The target is AP-1 complex subunit sigma-1: MTQLKYLLLVSRQGKIRLKKWYTAMSAGEKAKIVKDLTPTILARKPKMCNIIEYNDHKVVYKRYASLYFIVGMTPDVDNELLTLEIIHRFVETMDTYFGNVCELDIIFNFSKVYDILNEMIMCDGSIAESSRKEVLHHVTVMDTMESNDNLERVLS

The starting design is an 89-residue minibinder: GPSSDDDDDLAGLSDEQQEILAGILILMIILARIIKKKKGMSIKQKRQILIRIFIKKMKKLLKKGFKMEQLDGAIEDFFAILEDYFPEN

The site centres on a helical stretch of the target that presents Leu104, Ile107 and Phe108 beside the acidic Glu103 and Asp105. Target loops carrying Arg12, Gln13, Ser66, Gly99 and Cys102 form the rim. The binder lays its second and third helices over this surface and also reaches the target's C-terminal segment. Every structure and outcome here reflects how a prediction model sees the interface, and none comes from an experiment. Each candidate is built on the baseline, the best design so far, and compared with it.

Given M68S, the model expects much weaker binding. Met68, on binder helix 3, lies against target Ser66, Glu103 and Leu104, and with serine there the binder can no longer be placed reliably. A short polar side chain probably cannot fill the space that methionine occupies.

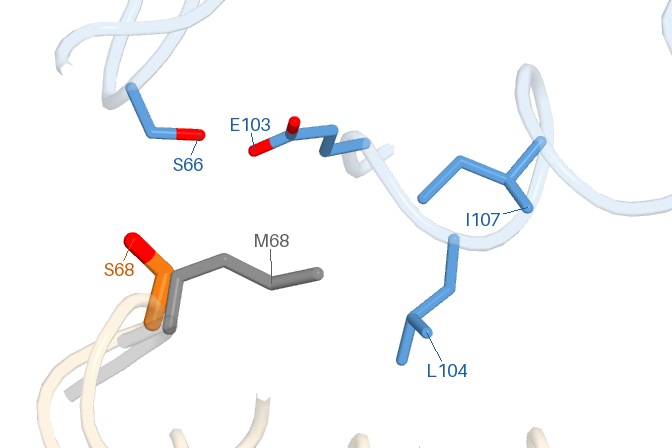
M68S beside target Ser66, Glu103, Leu104 and Ile107, with the old side chain gray, the new one orange and target residues blue. These views use one predicted model apiece and draw its polar contacts as dashes; the description keeps to bonds found in a majority of the models.

With M41I + K44Y + I49D + D72E, the predicted interaction is badly undermined. Binder Met41 and Ile49 rest on target Val154 and Leu151 respectively, while binder Lys44 and Asp72 make little contact. The candidate has no dependable pose. A carboxylate facing a leucine is a plausible culprit, but the four mutations cannot be separated.

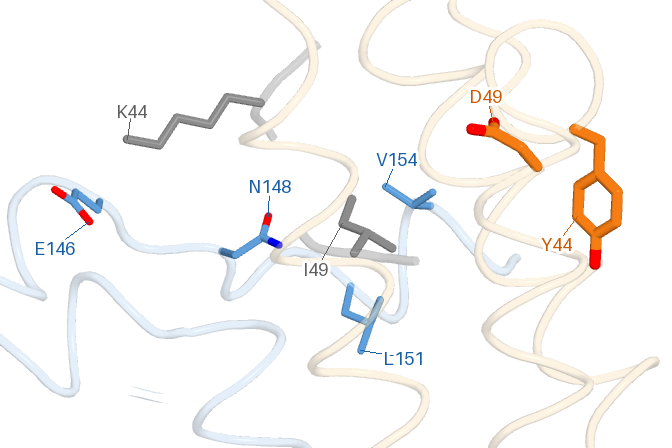
I49D and K44Y laid onto the earlier pose, near target Glu146, Asn148, Leu151 and Val154.

When E69Q is applied, modelled binding stays about the same. This helix 3 position gives up a salt bridge to target Arg12 and settles against target Gln13 instead. The charge seems dispensable at this rim, but nothing is gained, so the baseline keeps Glu69.

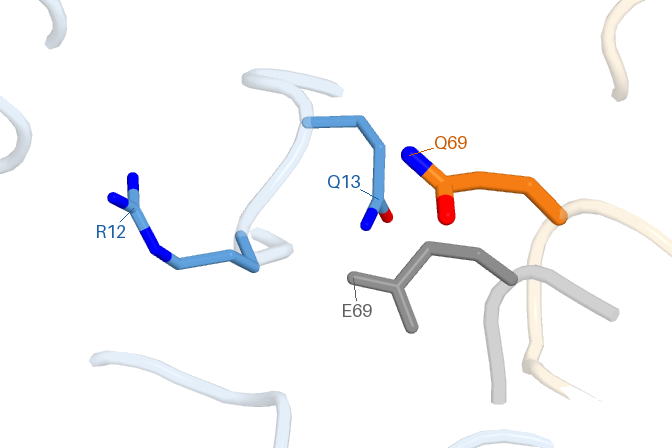
E69Q with target Arg12 and Gln13.

With R52P in place, the binder is predicted to bind far worse. Its Arg52 only grazes target Asn148, so lost contact hardly explains why the model cannot settle on a complex. More likely proline, which lacks a backbone amide hydrogen, disrupts helix 2 amid its interface residues.

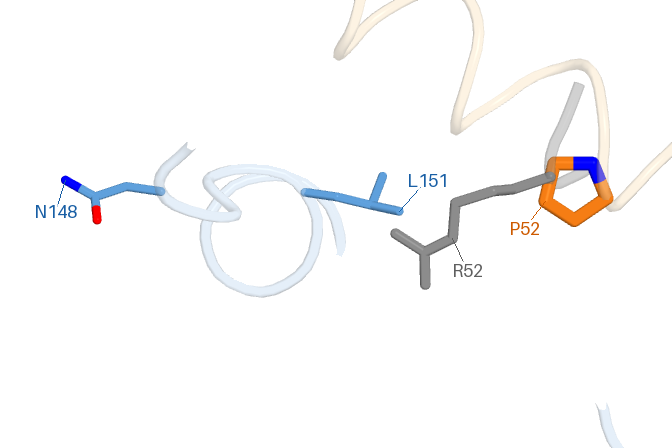
R52P near target Asn148 and Leu151.

I51R + I75L reads as strongly affinity-reducing in the prediction. Binder Ile51 and Ile75 meet target Phe108 from helices 2 and 3, and the latter also touches target Leu104. No convincing pose survives. Arginine may bring an unwelcome charge to the aromatic ring, though leucine's different branching could also matter.

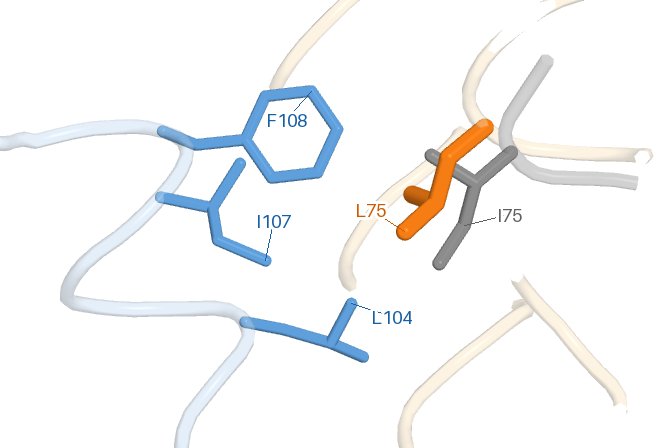
I75L with target Leu104, Ile107 and Phe108.

Given K44G + I55W, the model expects essentially unaltered binding. Binder position 44 has no steady contact either way. On helix 2, Trp55 keeps isoleucine's contacts with target Leu104 and Phe108, reaches target Asn109 and hydrogen-bonds to target Asp105. The pose shifts, however: binder Asp72 gains a salt bridge to target Arg17, while binder Lys59 lets go of target Gly99 and Cys102. These and other exchanges appear to cancel, and the baseline stays.

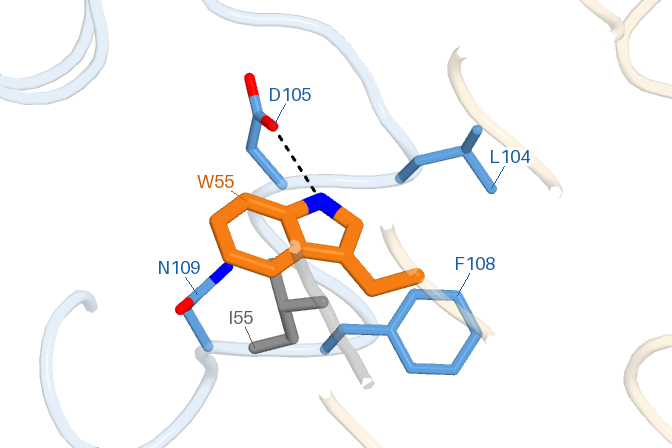
I55W among target Leu104, Asp105, Phe108 and Asn109.

With I49V + I75T, the computed interaction is reinforced, and this becomes the baseline. Binder Val49 now only brushes target Leu151, and binder Thr75 keeps target Phe108 but loses Leu104 in this structure. Thinner contacts do not explain the gain. Both replacements do preserve isoleucine's beta branch in a smaller side chain, which might ease the fit.

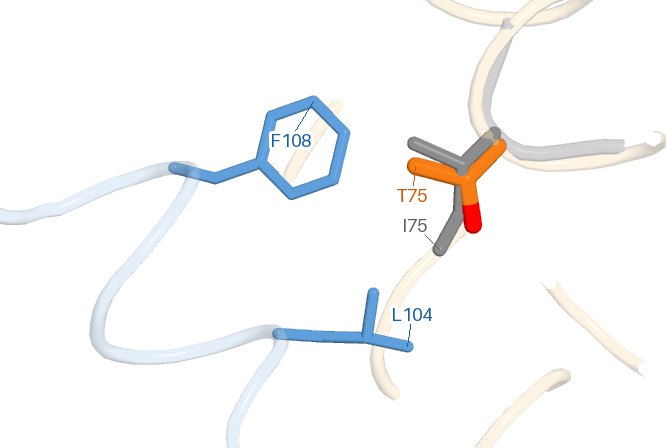
I75T with target Leu104 and Phe108.

When I51L + M58F is applied, predicted binding weakens sharply. These helix 2 positions touch target Phe108 and Leu104 respectively, and the mutated binder cannot be placed with confidence. Both remain hydrophobic, which suggests that shape matters at one or both.

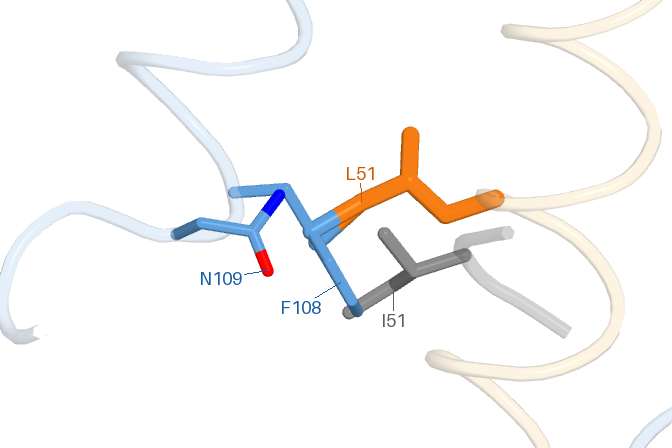
I51L beside target Phe108 and Asn109.

With I35L + F54Y + E69L + F79W in place, the binder is expected to bind much worse. In a shifted pose, its Tyr54 and Trp79 still meet target Phe108, but position 79 loses target Ile107. Binder Leu69 cannot make the hydrogen bond that glutamate offers target Gln13 in this baseline, and Leu35 loses a faint touch on target Val154. Larger aromatics may crowd the patch, though no single cause is isolated.

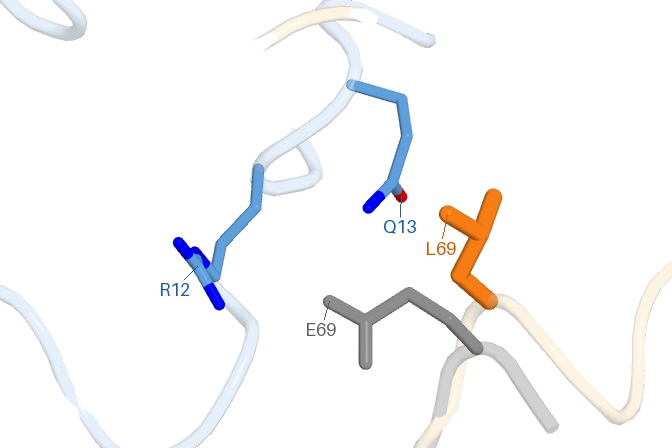
E69L with target Arg12 and Gln13.

I35W + M68R comes out as severely reducing modelled affinity. Ile35, on binder helix 1, hardly reaches target Val154, whereas binder Met68 nestles among target Ser66, Glu103 and Leu104. The pose becomes uncertain, as it does with serine at 68. That niche may need a nonpolar chain despite the nearby acid, although the tryptophan could share the blame.

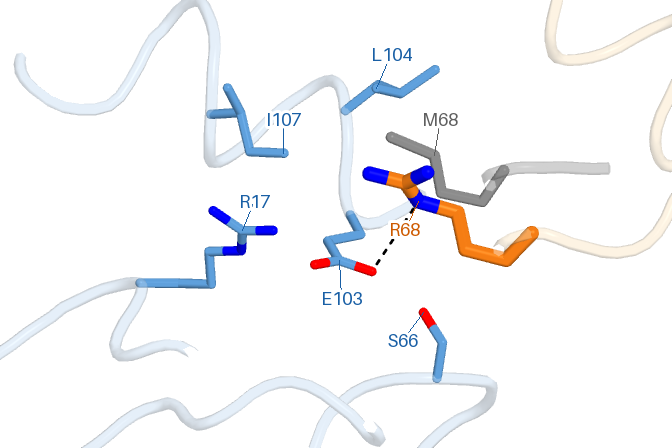
M68R among target Arg17, Ser66, Glu103, Leu104 and Ile107.

Given R52N, the model expects improved binding, and the mutation is carried forward. Binder Arg52, which by now hydrogen-bonds to target Asn148, gives way to an asparagine with no steady target contact. A turn away, binder Gln48 gains a hydrogen bond to target Asn109, so the benefit may be indirect. This also supports reading the proline result as a backbone problem.

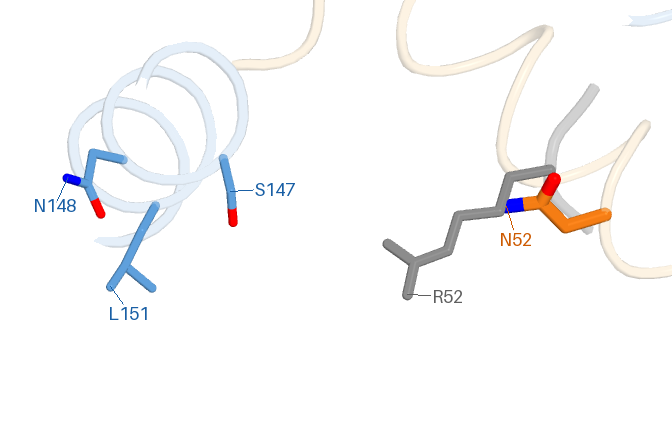
R52N near target Ser147, Asn148 and Leu151.

With D6I + Q45W + I55L + E69T, the predicted interaction is heavily undermined. In the baseline, binder Asp6 makes no steady contact, Gln45 touches target Asn150, Ile55 covers target Leu104, Asp105 and Phe108, and Glu69 pairs with target Arg12. Reshaping the central position 55 is a reasonable suspect, but without a trustworthy pose the cause stays open.

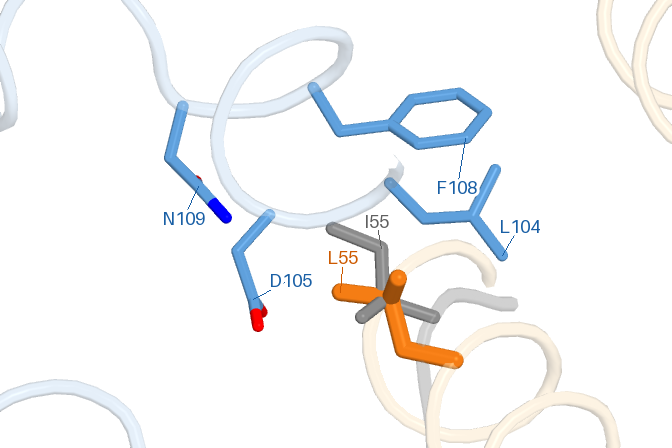
I55L among target Leu104, Asp105, Phe108 and Asn109.

When D7A + L10K + D72F + F79M is applied, computed binding strengthens, and all four join the baseline. Binder loop positions 7 and 10 stay off the interface. On helix 3, Phe72 leans on target Glu103, where aspartate had no steady partner, and Met79 keeps target Phe108 while releasing Ile107. Binder Met68 also picks up target Cys102. Replacing an acid near a target glutamate with a broad packing surface could explain the gain, but that mutation is never tested alone.

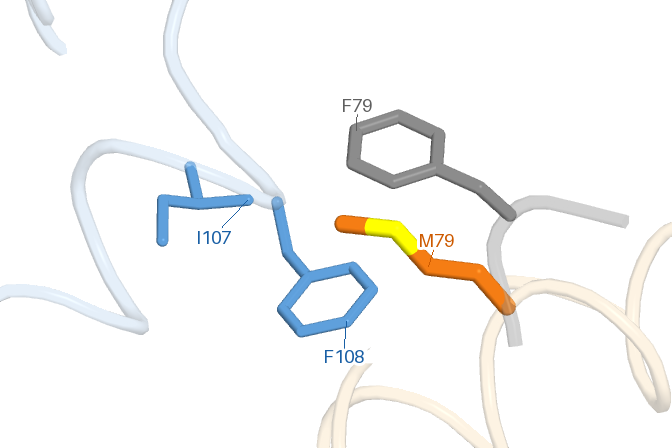
F79M with target Ile107 and Phe108.

With F54I + K59M in place, the binder is predicted to bind far worse. Its Phe54 had rested on target Phe108, and its Lys59 had hydrogen-bonded to the backbone of target Phe98 and Gly99, lain along Cys102 and formed a salt bridge with Asp105. The binder adopts a different pose in which neither new residue holds the target. Methionine cannot reproduce lysine's polar bonds and isoleucine lacks the ring's reach, so either loss could be responsible.

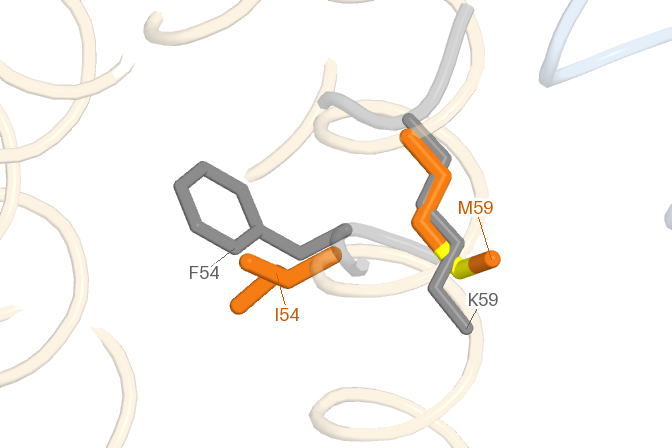
K59M and F54I, with the old binder laid onto the new pose and no target residue close enough to draw.

I51K + I55H registers as a large loss of predicted affinity. The two binder isoleucines share target Phe108, with Ile55 also against target Leu104 and Asp105, and no reliable complex emerges without them. Polar side chains probably make a poor cover for this largely hydrophobic surface.

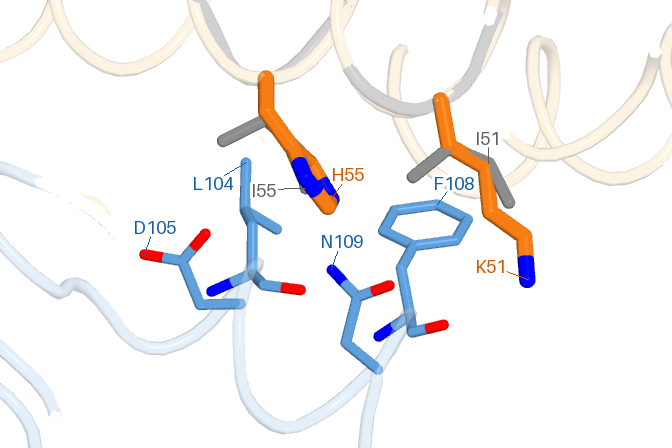
I55H and I51K laid onto the earlier pose, with target Leu104, Asp105, Phe108 and Asn109.

Given M41L, the model expects binding much as before. Binder Met41, in a loop, has no steady contact in this baseline, while leucine reaches target Asn150 and Val154. This peripheral packing apparently adds little, and the mutation is not kept.

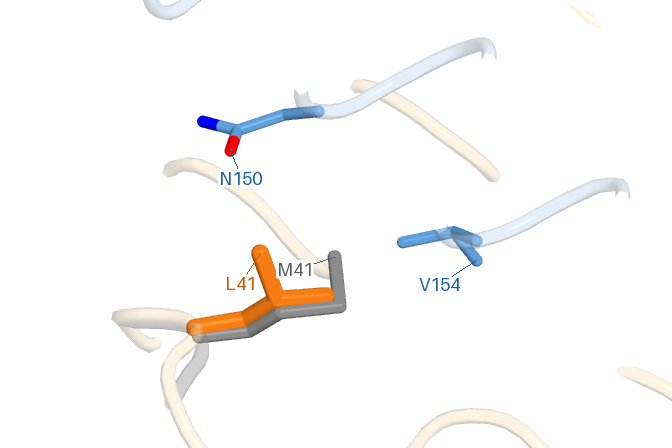
M41L near target Asn150 and Val154, with the old binder laid onto the new pose.

The best design carries D7A + L10K + I49V + R52N + D72F + I75T + F79M. It is predicted to bind far better than the start, with a confidently modelled interface.

Its sequence is: GPSSDDADDKAGLSDEQQEILAGILILMIILARIIKKKKGMSIKQKRQVLINIFIKKMKKLLKKGFKMEQLFGATEDFMAILEDYFPEN

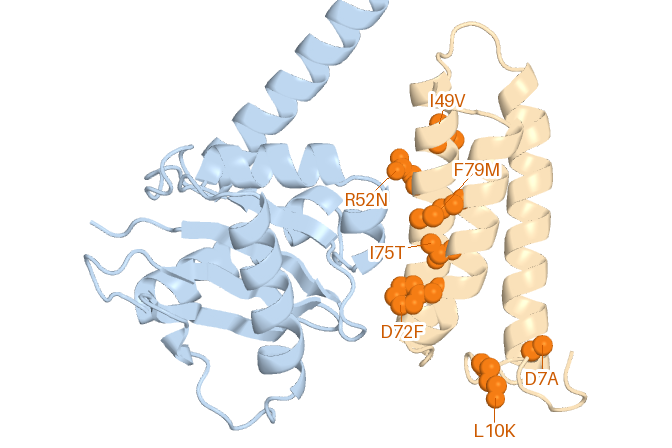
The final complex, with the target pale blue, the binder pale orange and side chains that differ from the start as orange spheres.

For this target, the predictions favor a closely fitted, mostly nonpolar cover over its Leu104 and Phe108. Binder helix 2 supplies Ile51, Phe54, Ile55 and Met58, and helix 3 supplies the small Thr75, aromatic Phe78 and flexible Met79. Hydrophobicity alone seems insufficient, since candidates with leucine at 51, 55 or 75 all fare badly, though always alongside other mutations. Tryptophan at 55 is accommodated without a gain.

Around that core, the predictions favor a long nonpolar Met68 in the niche by target Ser66 and Glu103, and retain binder Lys59 to engage target Asp105 and the neighbouring loop backbone. The best design also sets its Phe72 against target Glu103 and its Gln48 against target Asn109. Binder position 69 accepts either glutamate or glutamine, and asparagine is preferred to arginine at 52.

The predictions argue most directly against serine at binder position 68 and proline at 52, within helix 2. Combined mutations also caution against positive charge at 51 or 68, and against giving up Phe54 and Lys59 together. Extra contact with the target's C-terminal segment brings no evident predicted benefit.